The target is 16S rRNA (Guanine(966)-N(2))-methyltransferase RsmD.

Target sequence: MSAQHKNQVRIIGGEYKRRILKFPDSLALRPTPDRVRETLFNWLGQDCTGMVCLDLFSGSGALGFEAASRNAKKVVMVEAAKPVFAAIKSNKELLRAEHIEPYWGTAERYLATCNTQFDLVLLDPPFATDLLNQILPQIVPFLTPEARVYIEYANVPDLNGWEVLREGKAGTVKYALLCRASA

Starting minibinder: HHDDDDEERRRRRLELMRRLLRMVMERIEATGKGKKKDKKLFDQYVKALEKLIEKAGSGGPDYYHQFLYLLYYFAFAFLGPDEDFIDRIYRLAQ

Co-folded model of the target and the binder:
Amino acid sequence: MSAQHKNQVRIIGGEYKRRILKFPDSLALRPTPDRVRETLFNWLGQDCTGMVCLDLFSGSGALGFEAASRNAKKVVMVEAAKPVFAAIKSNKELLRAEHIEPYWGTAERYLATCNTQFDLVLLDPPFATDLLNQILPQIVPFLTPEARVYIEYANVPDLNGWEVLREGKAGTVKYALLCRASA
Amino acid sequence: HHDDDDEERRRRRLELMRRLLRMVMERIEATGKGKKKDKKLFDQYVKALEKLIEKAGSGGPDYYHQFLYLLYYFAFAFLGPDEDFIDRIYRLAQ
């Protein structure tokens, strides 16, 4: 029972602490490392009570499930790859995590129908595309005034209109916590 | 012998990746949606997928799996929840 299995990730804290998320071995999903996830949730105060959260490129679900484990009020988990989405649904059922709402689709398709504002938005899109630059301005209408936006990236995106609250690096992966720039 | 088998496996994998990309692009073209959707995004997906094919020619299985993951995003972005076609991609990729 090792956290080193390629197709697994361990939840670090909260209600589902030490529970294992499983995801397809046939795709090169690279869950956010334990230390990066721990850092992010320390930056957020280790607790997500009352937060409405959006995980727009869920992948393994490491980030969204962690927010749910830390008592988020609601976590929408968007994933376009069908076998990965199926794994998110399966993990939700295994944990009986009723506050997780899986959505099969792209970030853009979800946002086109969205009527919810979010306190936390998690953005870890596939690095081989310019999706981060495209999605950052698109989420702005869906942010509460106090919202935080977490990004993972290889190349720094266009951050015009954003303030960097925290940043870090783990290997080749860079990450940051953002908020909207003050008026 | 091992070199020959690895080379044949790699060649077949590259052929599959090219076939899958072509299938998705042709499906998008047949629907007419590629011309009416974000052309910049379309070109970015194709360029990224072609780069992953190039890297897979010299690398290990991680580039193939990265290609498949990105291919699902590309297909969904331009075709939506076309379950029959997406399932066909999945079966061929197995």
């Amino acid at each position: 029972m090792s956290a080193q299995h390629k197709n697994q990730v361990r939840i670090i804290g909260g209600e589902y602490k030490r529970r294992i998320l499983k995801f397809p071995d046939s795709l090169a999903l690279r869950p956010t490392p334990d230390r990066v996830r721990e850092t992010l949730f320390n930056w957020l105060g280790q607790d997500c009570t009352g937060m409405v959260c959006l995980d727009l490129f869920s992948g393994s679900g490491a980030l969204g499930f962690e927010a749910a484990s830390r008592n988020a009020k609601k976590v929408v988990m968007v994933e376009a790859a069908k076998p990965v989405f199926a794994a998110i649904k399966s993990n939700k059922e295994l944990l009986r995590a009723e506050h997780i709402e899986p959505y099969w689709g792209t970030a853009e398709r979800y946002l086109a129908t969205c009527n919810t504002q979010f306190d936390l938005v998690l953005l870890d899109p596939p690095f081989a595309t310019d999706l981060l630059n495209q999605i950052l301005p698109q989420i702005v209408p869906f942010l509460t005034p106090e919202a935080r936006v977490y990004i993972e990236y290889a190349n720094v995106p266009d951050l015009n209109g954003w303030e960097v609250l925290r940043e870090g690096k783990a290997g080749t992966v860079k990450y940051a916590l953002l908020c909207r720039a003050s008026a | 012998h091992h070199d020959d088998d690895d080379e044949e496996r790699r060649r077949r994998r590259l052929e599959l990746m090219r076939r899958l990309l072509r299938m998705v692009m042709e499906r998008i073209e047949a629907t007419g949606k590629g011309k009416k959707k974000d052309k910049k995004l379309f070109d970015q997906y194709v360029k990224a997928l072609e780069k992953l094919i190039e890297k897979a020619g010299s690398g290990g299985p991680d580039y193939y799996h990265q290609f498949l993951y990105l291919l699902y995003y590309f297909a969904f972005a331009f075709l939506g929840p076309d379950e029959d076609f997406i399932d066909r991609i999945y079966r061929l990729a197995q």

All structures and binding outcomes here are computed predictions, not laboratory measurements.

What happens when the binder's Leu70, in helix 3, becomes Met? The design scores far below the starting sequence, which remains the baseline. Met rests against the target's Pro126 just as Leu does, while contacts shift elsewhere: binder Ala48 leaves target Ala128, and binder Tyr69 leaves target Val84. The more flexible Met may seat the helix differently, but the size of the drop is unexplained.

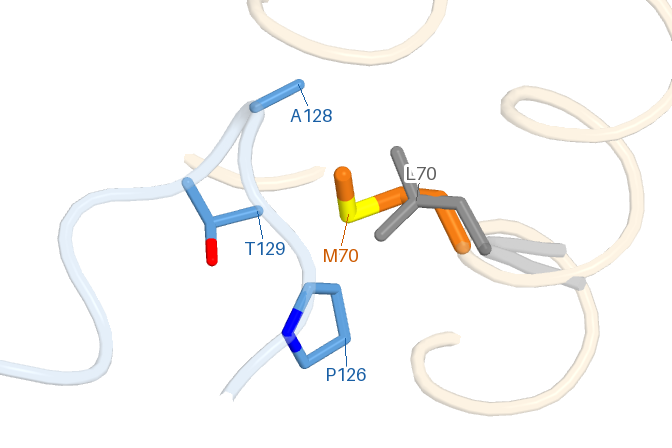
Leu70 to Met near target Pro126, Ala128 and Thr129, with the old side chain in gray, the new one in orange and target residues in blue. The close-ups each come from a single predicted structure, whose polar contacts are dashed; the description keeps to bonds found in a majority of the models.

How about Leu70 to Lys, together with Gly80 to Ala in a loop? This pair is predicted to bind worse. Lys70 adds a hydrogen bond to the target's Pro126 backbone and reaches Phe127, and Ala80 settles against target Arg109. However, the binder shifts, giving up contacts with target Ala128, Thr129 and Pro83. Partly burying a charge may be costly, though either edit could be responsible.

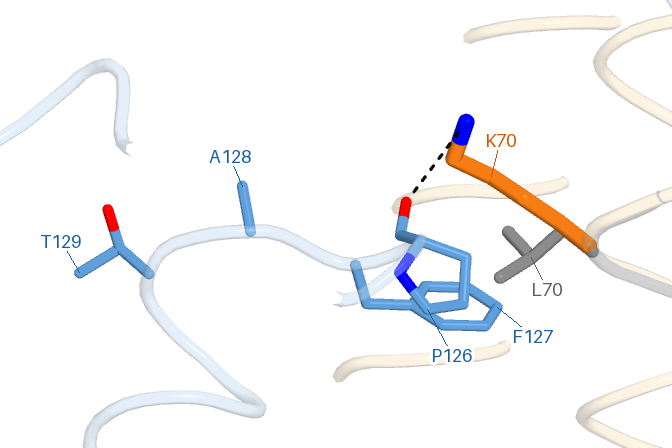
Leu70 to Lys beside target Pro126, Phe127, Ala128 and Thr129.

Does Leu41 to Ile, in helix 2, make a difference? The modelled interface deteriorates. Leu only grazes the target's Leu131 and Gln134, and Ile grazes Gln134 alone. Nearby, binder Tyr45 loses target Thr129, so branching closer to the backbone may alter how this helix sits.

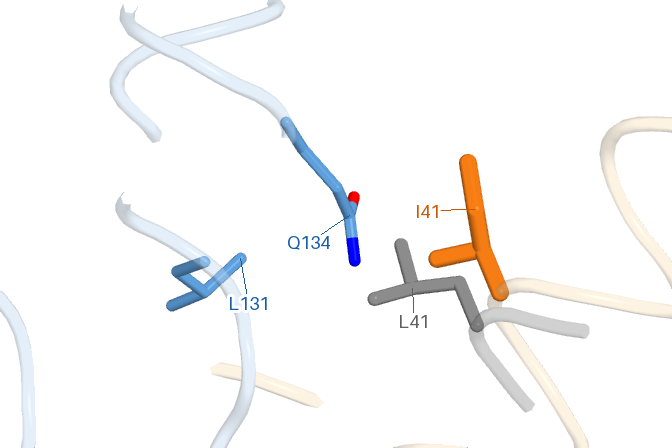
Leu41 to Ile with target Leu131 and Gln134.

What comes of Tyr73 to Glu in helix 3, plus Glu83 to Gln in helix 4? The result is a far poorer predicted binder, which cannot be placed reliably on the target. In the baseline, Tyr73 nestles among target Phe57, Glu79, Ala80 and Pro126, while Glu83 forms a salt bridge with target Lys82. Putting an acid beside Glu79 and neutralizing a partner of Lys82 could both hurt.

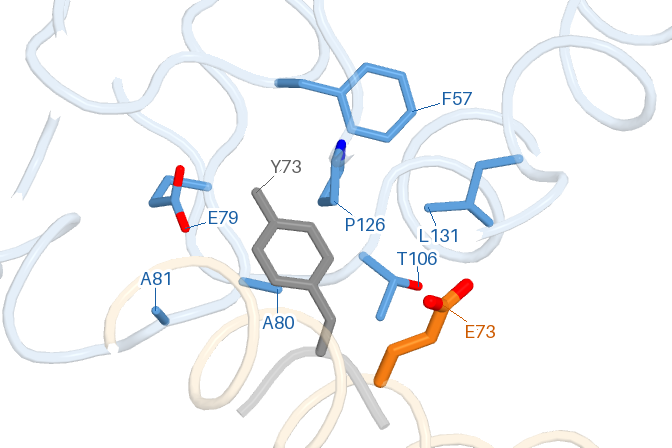
Tyr73 to Glu among target residues including Phe57, Glu79, Ala80 and Pro126.

And Ala48 to Leu in helix 2, with Ile86 to Tyr in helix 4? The design scores about level with the baseline and is not adopted. Ala48 touches target Ala128, whereas the larger Leu finds no lasting partner. Tyr86 lies against target Lys82 and Trp104, as Ile does. The edits might each be neutral, or they might cancel.

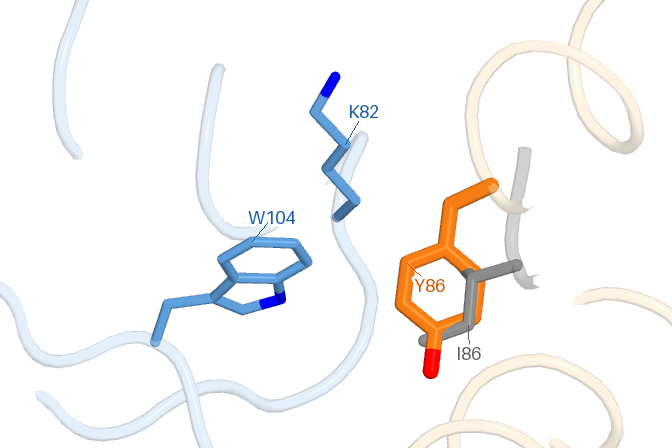
Ile86 to Tyr beside target Lys82 and Trp104.

How does Tyr72 to His, in helix 3, fare? It is predicted to bind worse. Tyr covers the target's Ala81 and Pro83, but His reaches only Ala81. Aromatic faces pair well with proline rings, so the smaller, more polar side chain probably gives up useful packing.

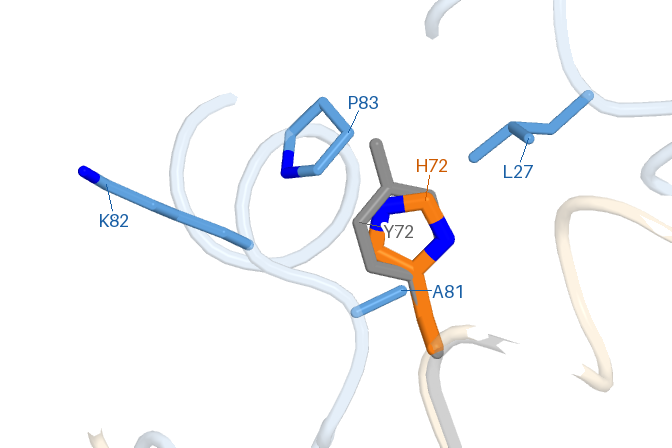
Tyr72 to His with target Leu27, Ala81, Lys82 and Pro83.

What does Leu41 to Pro do? It scores below the baseline. The light touch on target Leu131 and Gln134 disappears, and binder Tyr45 again leaves target Thr129. Both Pro and Ile suit a helix less well than Leu, which suggests that this position matters through the shape of helix 2.

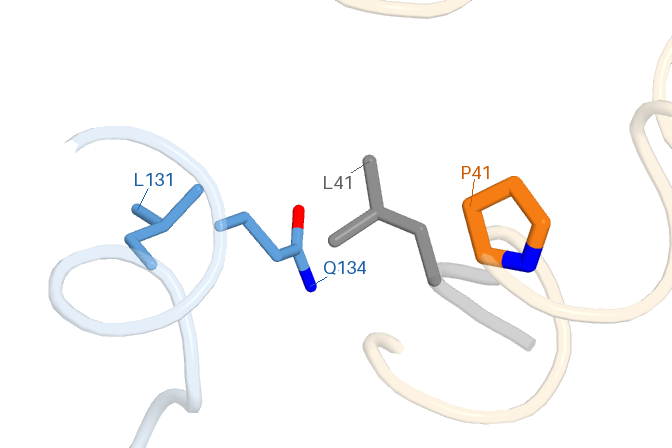
Leu41 to Pro near target Leu131 and Gln134.

What if Tyr69 to Arg, in helix 3, accompanies Pro81 to Leu in a binder loop? The modelled interface deteriorates. Tyr69 hydrogen-bonds to target Glu79 amid the target's nonpolar Leu27, Leu29, Ala81 and Val84. Arg makes a salt bridge to Glu79 and a hydrogen bond to the target's Phe57 backbone, but keeps only Ala81 of that nonpolar group. Binder Leu81 retains proline's contacts with target Trp104 and Arg109, while binder Glu83 loses its salt bridge to target Lys82. The new polar bonds may not repay these losses, although the edits' effects cannot be separated.

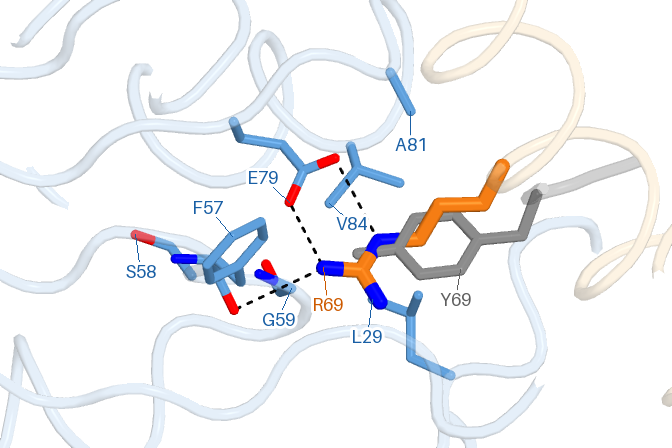
Tyr69 to Arg among target residues including Leu29, Phe57, Glu79, Ala81 and Val84.

Where do Ala48 to Arg and Glu83 to Asp lead? The design is predicted to bind far worse, and no trustworthy binding arrangement emerges. Arg may be too bulky where Ala meets target Ala128, and the shorter Asp may struggle to reach target Lys82 and Trp104. Without a dependable structure, both ideas remain guesses.

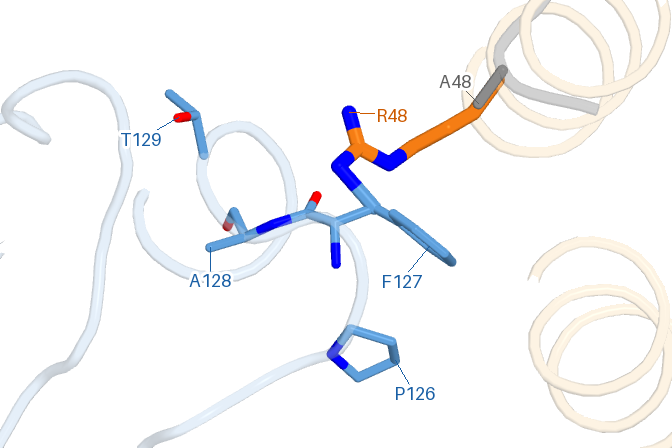
Ala48 to Arg beside target Pro126, Phe127, Ala128 and Thr129.

What is the effect of Phe76 to Ile, in helix 3, with Ile86 to Leu? The pair scores far below the baseline, leaving the binder's placement uncertain. In the baseline, Phe76 spans target Ala80, Trp104, Gly105, Thr106 and Arg109, and Ile86 meets target Lys82 and Trp104. Losing the broad ring is a plausible cause, but Leu86 may share the blame.

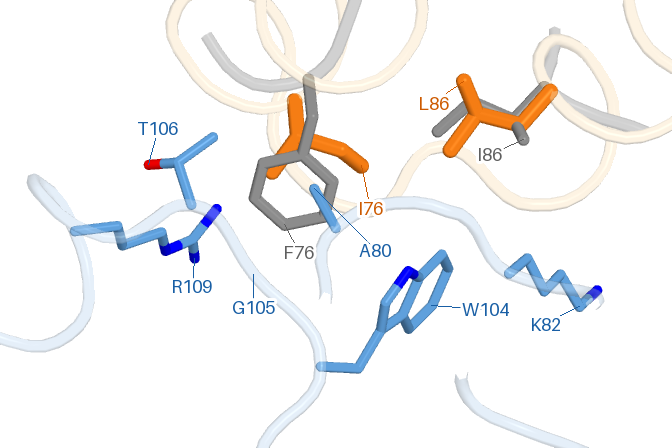
Phe76 to Ile and Ile86 to Leu with target Ala80, Lys82, Trp104, Gly105, Thr106 and Arg109.

What about Ile86 to Tyr alone? The modelled interface improves, and this design becomes the baseline. The target partners are still Lys82 and Trp104, but a ring may cover the lysine's carbon chain and the tryptophan more fully. The result also suggests that Ala48 to Leu offset this benefit earlier.

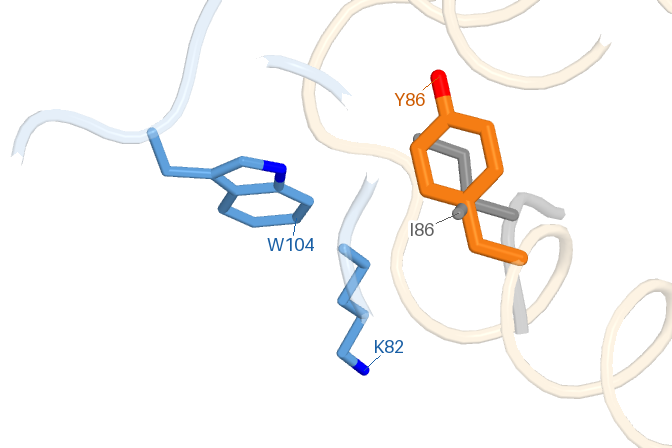
Ile86 to Tyr with target Lys82 and Trp104.

With Tyr86 in place, how do Asp4 to Glu in helix 1 and His65 to Gly in helix 3 perform? They give a better predicted binder, and both join the baseline. Position 4 has no stable target contact before or after. His65 lies along target Ser26, Leu27 and Ala28, which Gly merely skims. Meanwhile, binder Leu70 leaves target Pro126, and binder Tyr73 trades target Glu79 for Thr106, Leu131 and a hydrogen bond to the Ala107 backbone. Removing His may let helix 3 settle differently, but neither edit is tested alone. Tyr73 makes a similar move with Leu41 to Pro, so that switch is not a sufficient explanation.

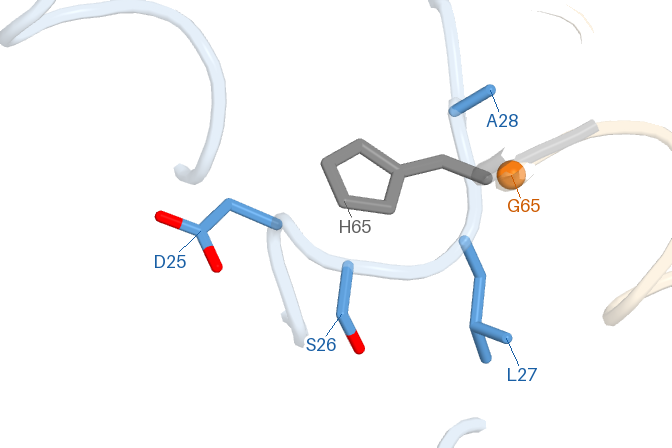
His65 to Gly beside target Asp25, Ser26, Leu27 and Ala28.

How does the binder respond to Leu68 to Pro in helix 3? It scores below the new baseline. Pro still contacts target Leu27, but binder Tyr73 lets go of target Thr106, Ala107 and Leu131 and meets Pro126. Proline lacks the backbone hydrogen that helps hold a helix together, so it may distort this central segment.

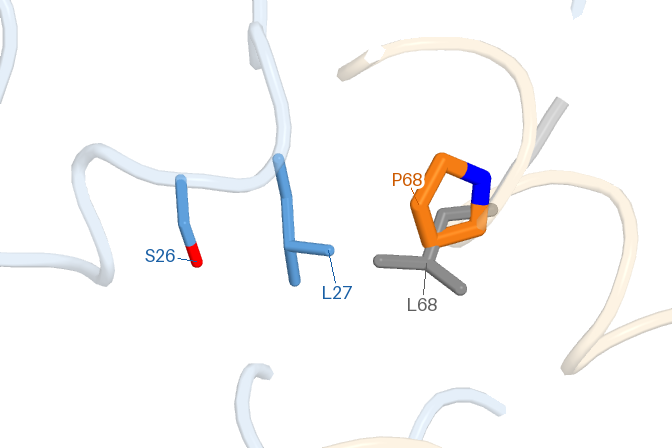
Leu68 to Pro near target Ser26 and Leu27.

Do Arg9 to Glu in helix 1 and Lys39 to Gln in helix 2 change the picture? Predicted binding is essentially unchanged, and the baseline stays. Neither position holds a persistent target contact with either side chain, which probably explains why the charge changes are tolerated.

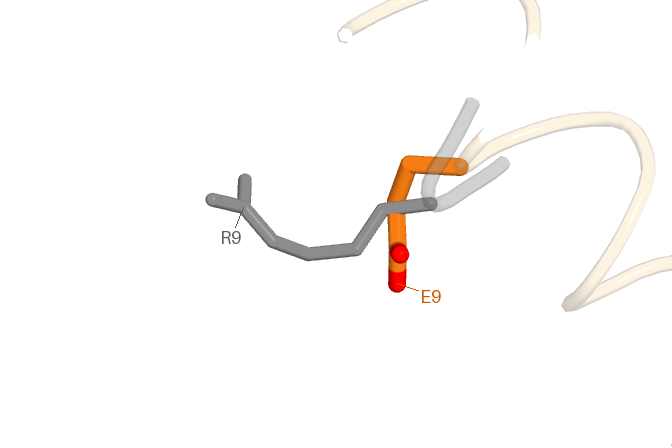
Arg9 to Glu, with no target residue near enough to be drawn.

What happens when Lys39 to Gln is paired with Gln66 to Tyr in helix 3? The design scores about the same as the baseline, and neither edit is kept. Position 39 still has no regular partner. Gln66 brushes target Leu27 and Ala28, and Tyr adds only a glancing contact with target Phe127. Binder Leu70 regains target Pro126, and binder Tyr73 returns to target Glu79 at the expense of Thr106, Ala107 and Leu131, apparently an even trade.

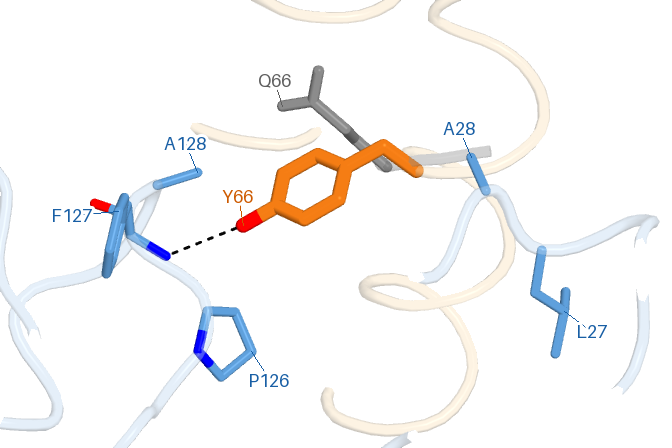
Gln66 to Tyr with target Leu27, Ala28, Pro126, Phe127 and Ala128.

The best design overall carries Asp4 to Glu, His65 to Gly and Ile86 to Tyr. It is predicted to bind better than the start, and its interface is modelled with confidence.

Final minibinder: HHDEDDEERRRRRLELMRRLLRMVMERIEATGKGKKKDKKLFDQYVKALEKLIEKAGSGGPDYYGQFLYLLYYFAFAFLGPDEDFYDRIYRLAQ

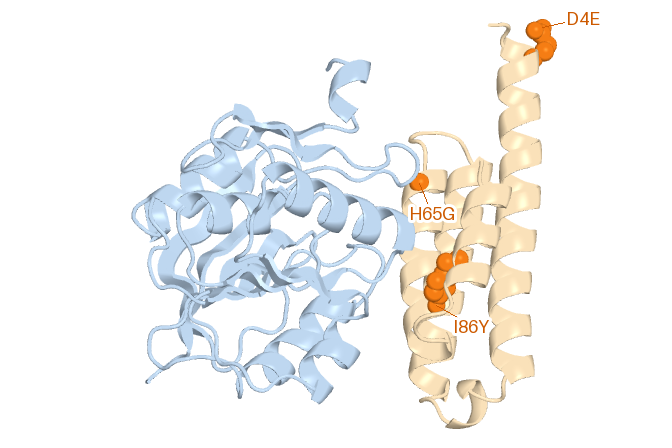
The whole final complex, with the target in pale blue, the binder in pale orange and side chains that differ from the start as orange spheres.

Against RsmD, the predictions favor an aromatic face on binder helix 3. Tyr69 combines nonpolar packing with a hydrogen bond to target Glu79, Tyr72 covers target Ala81 and Pro83, Tyr73 sits by target Phe57 and Ala80, and Phe76 lies against the stretch beginning at target Trp104. Of these rings, only Tyr72 is tested in isolation. On helix 4, the models prefer Tyr to Ile at position 86, against target Lys82 and Trp104, with binder Glu83 and Asp87 supplying salt bridges to that lysine.

The predictions also favor keeping Leu at binder positions 41, 68 and 70, and more tentatively small residues at 48 and 65. They argue against proline at helical positions 41 and 68, and against designs that trade the central rings for smaller or charged side chains, even when a new salt bridge appears.